Researcher: The binder covers a largely helical surface of an anti-sigma factor antagonist from Micromonosporaceae, where hydrophobic side chains lie among charged ones.

The target: MDRGFGVERVVDADRIVVKVRGEIDLMTAGALRDELCDAVKQSPEVVVDLQGVGFLDSTGVRALFDAYRAANELGHRFYVTGAKQWVAKVLDVTGVGKLLAPPA

The starting antibody Fv, numbered sequentially along each chain: VH: EVQLVQSGAEVKKPGSSVKVSCKASGGSFSDYVYSWVRQAPGQGLEWMGGIIPFTGTKNYAQKFQGRVTITADESTSTAYMELSSLRSEDTAVYYCARSGILGEIPAIWGQGTLVTVSS VL: NFMLTQPHSVSESPGKTVTISCTRSSGSIGERPVYWYQQRPGSAPTTVIYRNDERPSGVPDRFSGSIDSSSNSASLTISGLKTEDEADYYCQSSGDLVTDLVFGGGTKLTVL

Co-folded model of the target and the binder:
Amino acid sequence: MDRGFGVERVVDADRIVVKVRGEIDLMTAGALRDELCDAVKQSPEVVVDLQGVGFLDSTGVRALFDAYRAANELGHRFYVTGAKQWVAKVLDVTGVGKLLAPPA
Amino acid sequence: EVQLVQSGAEVKKPGSSVKVSCKASGGSFSDYVYSWVRQAPGQGLEWMGGIIPFTGTKNYAQKFQGRVTITADESTSTAYMELSSLRSEDTAVYYCARSGILGEIPAIWGQGTLVTVSS
Amino acid sequence: NFMLTQPHSVSESPGKTVTISCTRSSGSIGERPVYWYQQRPGSAPTTVIYRNDERPSGVPDRFSGSIDSSSNSASLTISGLKTEDEADYYCQSSGDLVTDLVFGGGTKLTVL
């Protein structure tokens, strides 16, 4: 069991909050993508809480972006919150952070 | 092993345009940074612009704004650079390079494409 | 943005050690990964160091890279110099986005 990586879903009215913890990398990015795409299909708004995530690599960026694209194709809202330190830096330098920012 | 193969050398007249292709083989195409870098005879490496294909994130060097267009075609695993309004000082070898988004892998360089602009 | 400054040329005898510096003008050198490229005449650049100090497969261990935060610089060190090491060497970092490359001016290494 990967006790570092975990995904917990919270359904709240017209949105789903997906709380992620641990490291998002080659070993975990596929599972994350599947969970997020499923949430996107089930709710007009999906929020990914990255507060518990300590590591993100390029496979993780792809997973987040794939879910974002899926949401956009459905006209659903998809954004991330709670990125810290390394995770925030990765989102910033790739330019993906602007795409995944909460609505104004 | 990933390889970058560029289109062949071109001879162009001033005022025309050139479009150079850079085909990636092996592995995923869209998860990397593809950069265009040129080198005039006897000069150093000059960054022109770059793209991350799957996000569409791209940027151009100020010097080339308005003259350069960088694109990517995921279906053919090919990046392109088009430079318009060519002048003799645009004579150079044009390289594409692929690097990791976070510096996690070595950069791979294409073989270069010589573009000669002469009357 | 910032500039990366390299010496225009360096020379040293076979078997000796040379260090090529790469000084960043503003912001921290450690903020983004530093690459080093070797380019022989008529050839495309090849990577000899990535992520500050990592060697790609096939690059001899006599090539090493380092970062010095106090001088805000990166260095490429080549020990046991061979005549085949004679080439131009470029350092490279990136700006605000990973697409925004910044190259040093290049250093011509002569092995006498």

Modeller: All structures and binding outcomes here are predicted rather than measured. Each mutant is built on, and compared with, the best design so far, called the reference.

Researcher: Heavy-chain Thr57 hydrogen-bonds to the backbone of target Thr94. Does Thr57→Ile improve recognition?

Modeller: Yes, predicted recognition improves, and this becomes the reference. Isoleucine rests against target Gly95, Val96 and Leu99, so hydrophobic contact probably outweighs the lost bond.

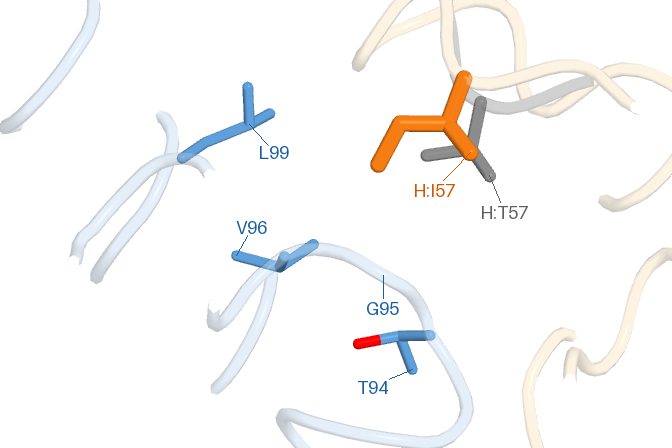
Heavy-chain Thr57→Ile, old side chain gray and new orange, with target Thr94, Gly95, Val96 and Leu99 in blue. Here and below, any dashes link polar atoms that lie close in one sampled model; the text counts only contacts that most of the models share.

Researcher: Heavy-chain Phe54 covers target Val61, Arg62 and Phe65; light-chain Arg32 lies near target Lys89, and light-chain Val98 grips target Val93. Do heavy-chain Phe54→Asp and light-chain Arg32→Tyr and Val98→Thr leave binding unchanged?

Modeller: No, predicted binding falls sharply, and no reliable complex emerges. Losing the aromatic ring may contribute, but the swaps cannot be separated.

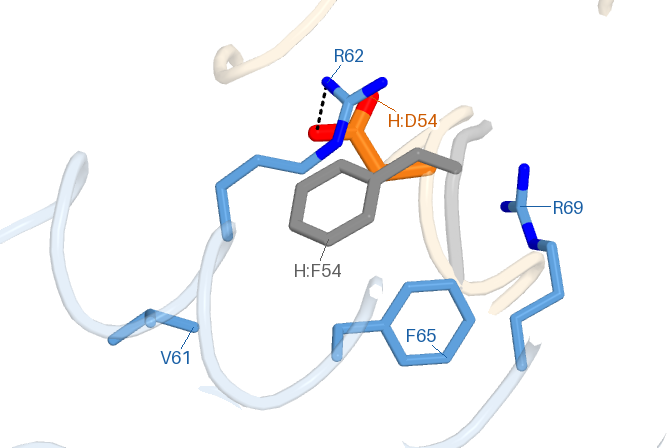
Heavy-chain Phe54→Asp beside target Val61, Arg62, Phe65 and Arg69.

Researcher: Light-chain Asp96 grazes target Asp92 and Val93, and light-chain Leu97 grazes target Asp92 through Gly95. Briefly: Asp96→Lys with Leu97→Gly, and binding?

Modeller: Predicted binding improves, and both swaps carry forward. Each new residue merely brushes target Val93. Removing a negative charge near target Asp92 might help.

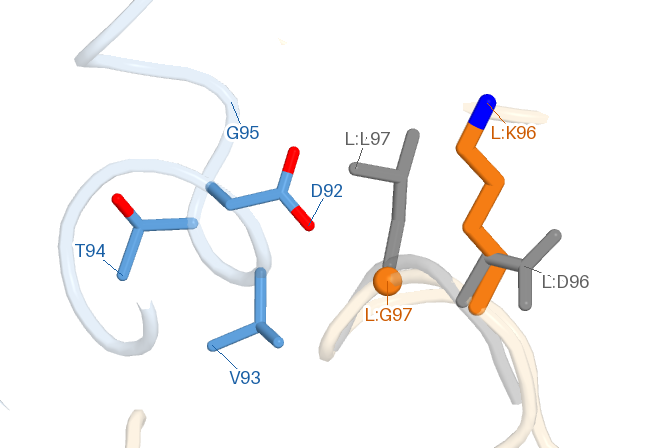
Light-chain Asp96→Lys and Leu97→Gly beside target Asp92 through Gly95.

Researcher: Light-chain Arg32 and Val98 both lean on target Val93. Claim: a mutant with Arg32→Ile and Val98→Ile binds about as well as the reference. True or false?

Modeller: False; it is predicted to bind far worse. Light-chain Ile98 keeps a backbone bond to target Val93 and reaches Thr94, but light-chain Ile32 has no lasting contact. Heavy-chain contacts also rearrange, losing bonds while gaining others, which suggests a shifted fit.

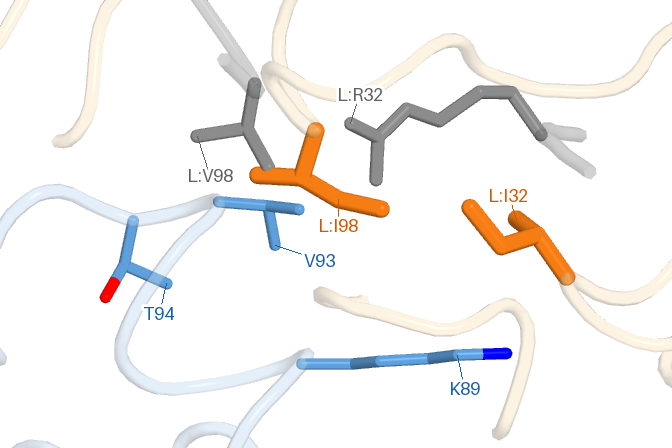
Light-chain Arg32→Ile and Val98→Ile beside target Lys89, Val93 and Thr94.

Researcher: Heavy-chain Ile52 skims target Thr94, heavy-chain Phe54 covers the patch around target Phe65, and light-chain Val98 holds target Val93. Do Ile52→Asn, Phe54→Gln and Val98→Leu make a poorer binder?

Modeller: Yes, far poorer in the prediction, with no dependable placement. Two polar amides plausibly serve this hydrophobic surface badly, though no swap is isolated.

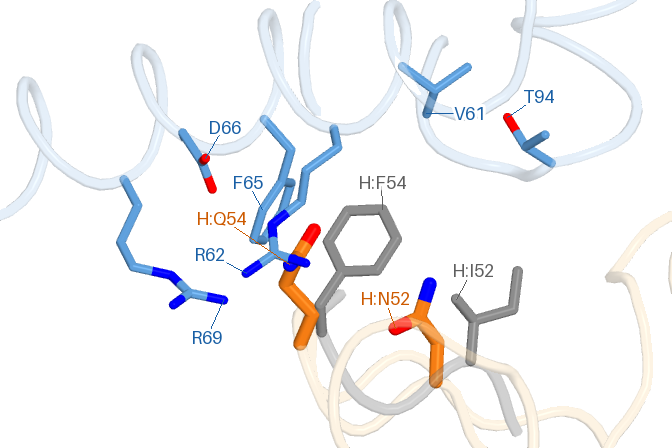
Heavy-chain Ile52→Asn and Phe54→Gln, overlaid on the reference pose, near target Val61, Arg62, Phe65 and Thr94.

Researcher: Heavy-chain Ile57 meets target Gly95 and Val96, while light-chain Gly97 brushes target Val93. Do Ile57→Pro and Gly97→Leu improve recognition?

Modeller: No, modelled recognition worsens greatly. The leucine settles against target Val93, but the proline makes no sustained contact and may distort its loop.

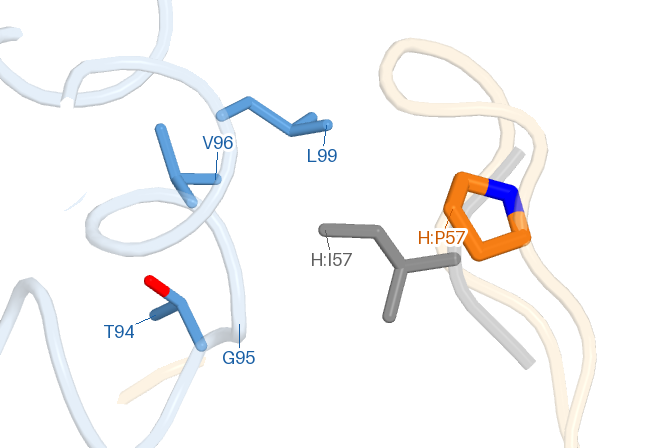
Heavy-chain Ile57→Pro beside target Gly95, Val96 and Leu99.

Researcher: Heavy-chain Phe54 sits on its patch and bonds through its backbone to target Arg69; heavy-chain Leu102 touches target Asp57 and Val90. Do Phe54→Asp and Leu102→Phe leave binding unchanged?

Modeller: No, computed binding drops steeply. The pose is too uncertain to assign contacts; lost aromatic packing at one site or crowding at the other could be responsible.

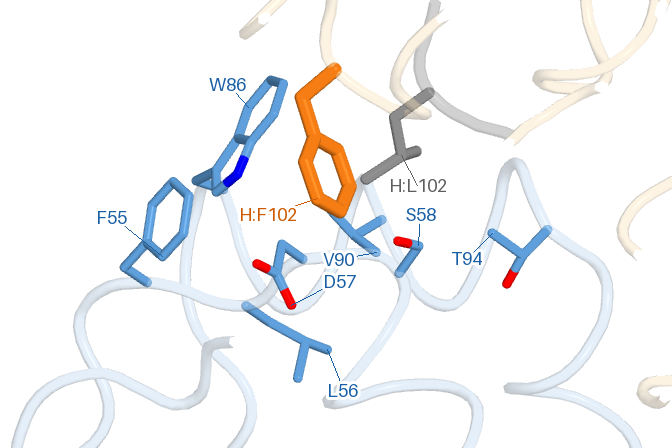
Heavy-chain Leu102→Phe beside target Asp57, Trp86 and Val90.

Researcher: Heavy-chain Ile57 lies on target Gly95 and Val96, and heavy-chain Leu102 on target Asp57 and Val90. Briefly: Ile57→Tyr with Leu102→Asn?

Modeller: They severely impair predicted binding, leaving no trustworthy pose. Tyrosine may be too bulky, or asparagine too polar.

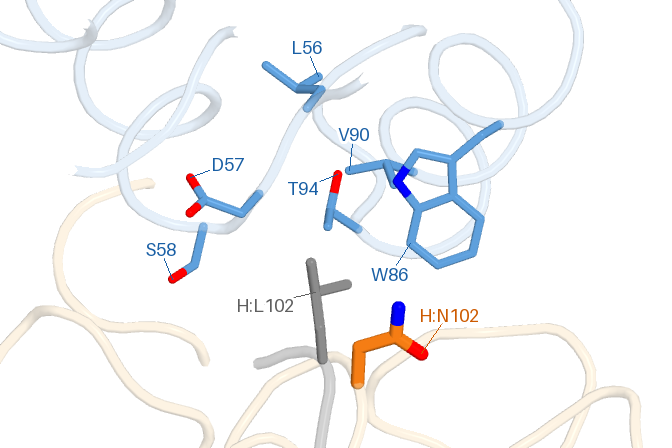
Heavy-chain Leu102→Asn, overlaid on the reference pose, near target Asp57, Trp86 and Val90.

Researcher: Heavy-chain Ile105 and light-chain Ser94 lack stable target contacts, and light-chain Gly97 skims target Val93. Claim: with Ile105→Gly, Ser94→Thr and Gly97→Leu, binding about equals the reference's. True or false?

Modeller: False; predicted binding is better, and all three are kept. The restored leucine grazes target Asp92 through Gly95, while the other two still make no lasting contact. These contacts do not explain the gain.

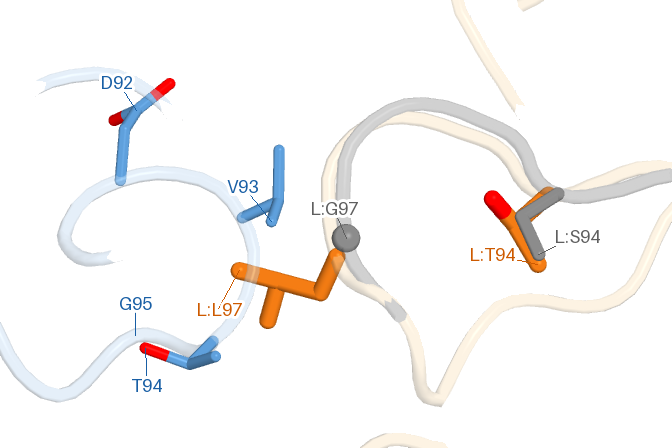
Light-chain Ser94→Thr and Gly97→Leu with target Asp92 through Gly95.

Researcher: Heavy-chain Phe54→Glu and Leu102→Trp replace the residues resting on target Phe65 and Val90, respectively. Is this mutant a poorer binder?

Modeller: Yes, it is predicted to be much poorer, and its placement is unresolved. A charge on the hydrophobic patch and an oversized ring are both plausible causes.

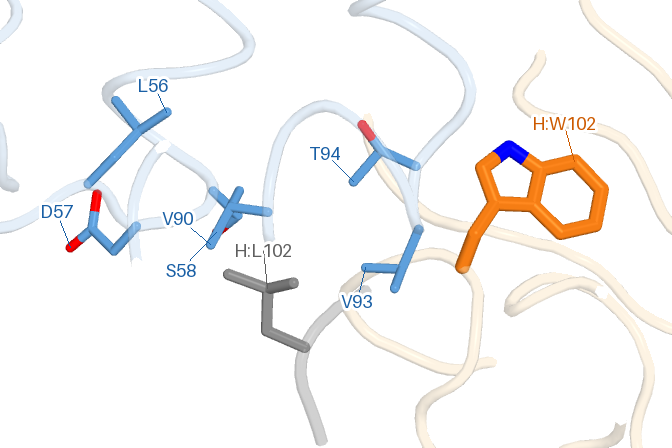
Heavy-chain Leu102→Trp, overlaid on the reference pose, near target Asp57, Val90 and Val93.

Researcher: Heavy-chain Ile57 touches target Gly95, Val96 and Leu99. Does Ile57→Asn improve recognition?

Modeller: No, predicted recognition is far worse. Asparagine hydrogen-bonds to the backbone of target Thr94 and Gly95, apparently a poor exchange for hydrophobic packing.

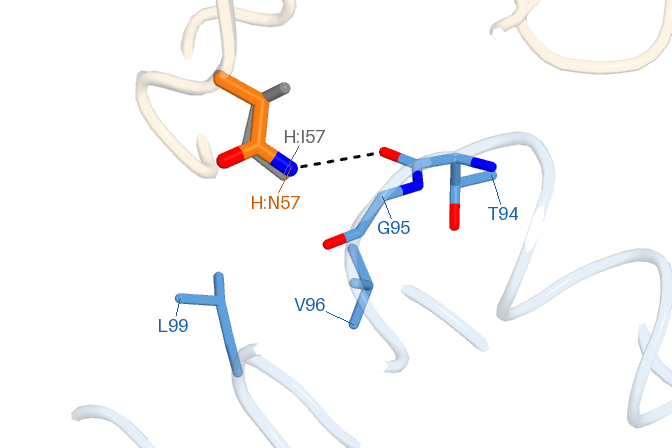
Heavy-chain Ile57→Asn beside target Thr94, Gly95, Val96 and Leu99.

Researcher: Starting from those same isoleucine contacts, does heavy-chain Ile57→Thr leave binding unchanged?

Modeller: No, computed binding goes down. Threonine regains its bond to the backbone of target Thr94, but that probably does little more than replace a bond to water.

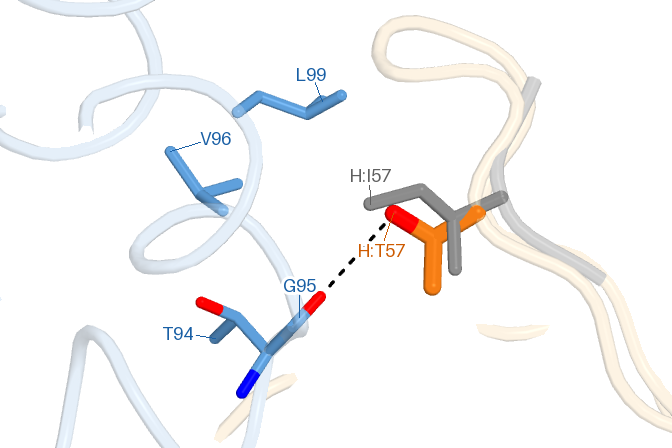
Heavy-chain Ile57→Thr beside target Thr94, Gly95, Val96 and Leu99.

Researcher: Heavy-chain Ile57 occupies that site, and light-chain Arg32 leans on target Val93. Briefly: Ile57→Leu with Arg32→Tyr?

Modeller: They impair predicted binding. Leucine retains target Gly95 and Leu99 but misses Val96, and tyrosine only brushes target Val93. Either looser fit could account for it.

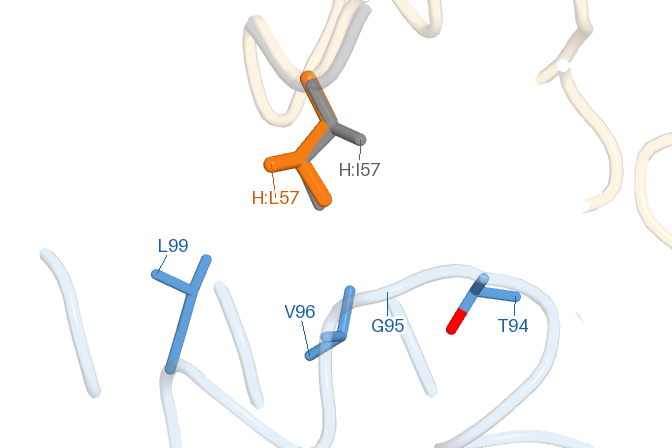
Heavy-chain Ile57→Leu beside target Gly95, Val96 and Leu99.

Researcher: Heavy-chain Leu102 meets target Asp57 and Val90; light-chain Val98 holds target Val93. Claim: Leu102→Ile with Val98→Glu roughly matches the reference. True or false?

Modeller: False; modelled binding is worse. Isoleucine trades target Asp57 for Trp86, while glutamate keeps the backbone bond and reaches target Thr94. Partly burying that charge may be costly, as may heavy-chain Glu104 approaching the like-charged target Asp57.

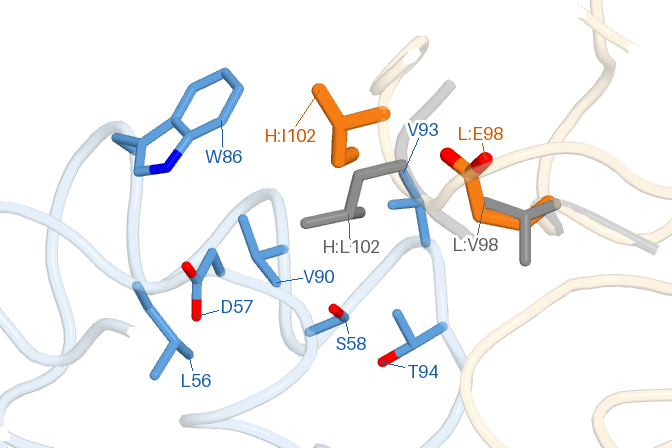
Heavy-chain Leu102→Ile and light-chain Val98→Glu beside target Asp57, Trp86, Val90 and Val93.

Researcher: Heavy-chain Phe54 spans target Val61, Arg62 and Phe65. Does Phe54→Asp, with that same heavy-chain Leu102→Ile, make a poorer binder?

Modeller: Yes, far poorer by prediction. Aspartate forms a salt bridge with target Arg62 but abandons Val61 and Phe65; isoleucine touches target Asp57, Trp86 and Val90. The bridge seemingly cannot compensate for the lost ring, though both swaps may contribute.

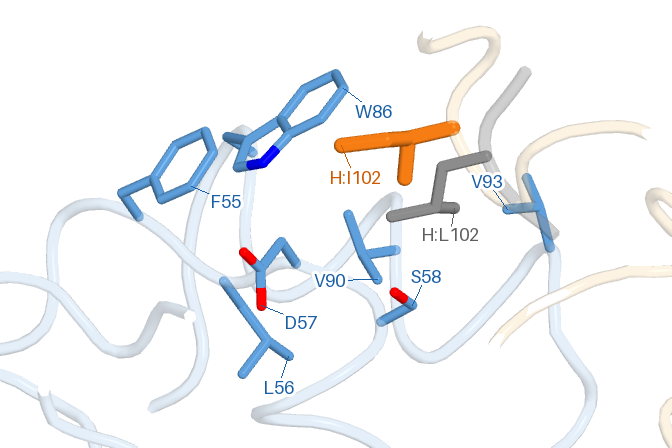
Heavy-chain Leu102→Ile beside target Asp57, Trp86 and Val90.

Researcher: Heavy-chain Pro53 has no persistent target contact, and heavy-chain Thr55 touches target Phe65. Do Pro53→Ala and Thr55→Ser improve recognition?

Modeller: Yes, predicted recognition improves, making this the reference. Serine keeps that contact and alanine adds none. Elsewhere, heavy-chain Ile52 settles on target Thr94, and heavy-chain framework Glu74 forms a salt bridge with target Arg69, perhaps because the loop can reseat.

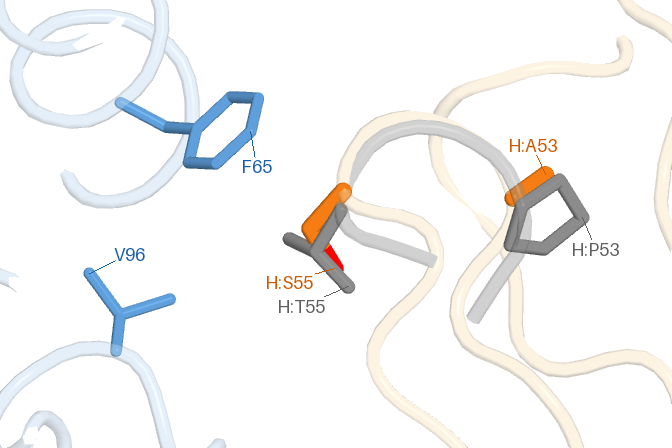
Heavy-chain Pro53→Ala and Thr55→Ser with target Phe65 and Val96.

Researcher: Heavy-chain Glu104 hydrogen-bonds to target Ser58, light-chain Glu31 grazes target Lys89, and light-chain Leu97 now rests on target Val93. Do Glu104→Arg, Glu31→Gln and Leu97→Ile leave binding unchanged?

Modeller: No, predicted binding falls sharply. Glutamine's backbone bonds to target Lys89 and isoleucine keeps Val93, but arginine loses target Ser58 and only skims Asp57. The bridge to target Arg69 and light-chain Arg32's contact also disappear, suggesting wider disruption.

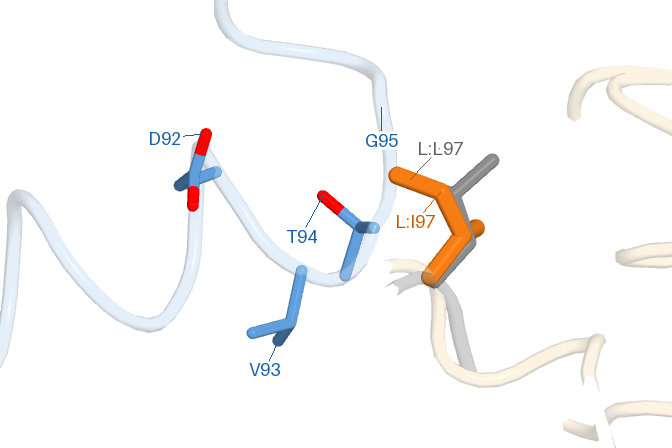
Light-chain Leu97→Ile beside target Asp92 through Gly95.

Researcher: Which design ranks highest overall?

Modeller: The one with heavy-chain Pro53→Ala, Thr55→Ser, Thr57→Ile and Ile105→Gly, plus light-chain Ser94→Thr and Asp96→Lys. It is predicted to bind far better than the start, with a confidently modelled interface.

Its sequence: VH: EVQLVQSGAEVKKPGSSVKVSCKASGGSFSDYVYSWVRQAPGQGLEWMGGIIAFSGIKNYAQKFQGRVTITADESTSTAYMELSSLRSEDTAVYYCARSGILGEGPAIWGQGTLVTVSS VL: NFMLTQPHSVSESPGKTVTISCTRSSGSIGERPVYWYQQRPGSAPTTVIYRNDERPSGVPDRFSGSIDSSSNSASLTISGLKTEDEADYYCQSTGKLVTDLVFGGGTKLTVL

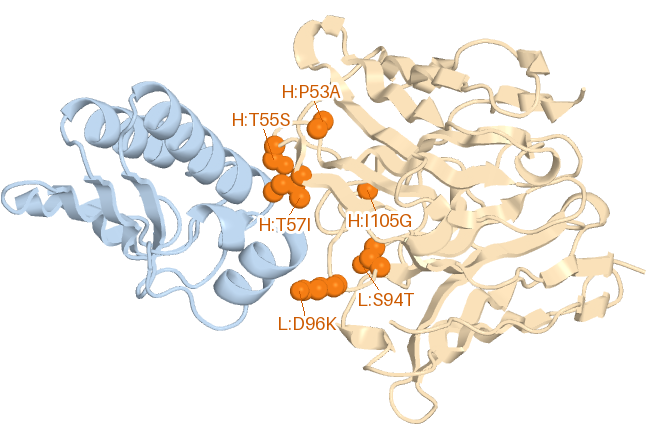
The whole final complex, target pale blue and binder pale orange, with side chains differing from the start as orange spheres.

Researcher: What does this target want from a binder?

Modeller: The predictions favor closely fitted hydrophobic side chains. The clearest case is heavy-chain Ile57 against target Gly95, Val96 and Leu99, where threonine and asparagine do worse despite their hydrogen bonds. Combined swaps also support, less directly, aromatic heavy-chain Phe54 over target Val61, Arg62 and Phe65, aliphatic heavy-chain Leu102 on target Val90, and light-chain Arg32 and compact Val98 on target Val93.

Around these, the favored design pairs acidic heavy-chain Asp31, Glu74 and Glu104 with target Arg62, Arg69 and Ser58, respectively, and has small residues at heavy-chain 53 and 55. The predictions argue against polar residues at heavy-chain 57 and, with the caveat of accompanying swaps, against proline there, acidic or amide side chains at heavy-chain 54, and bulky rings at heavy-chain 102.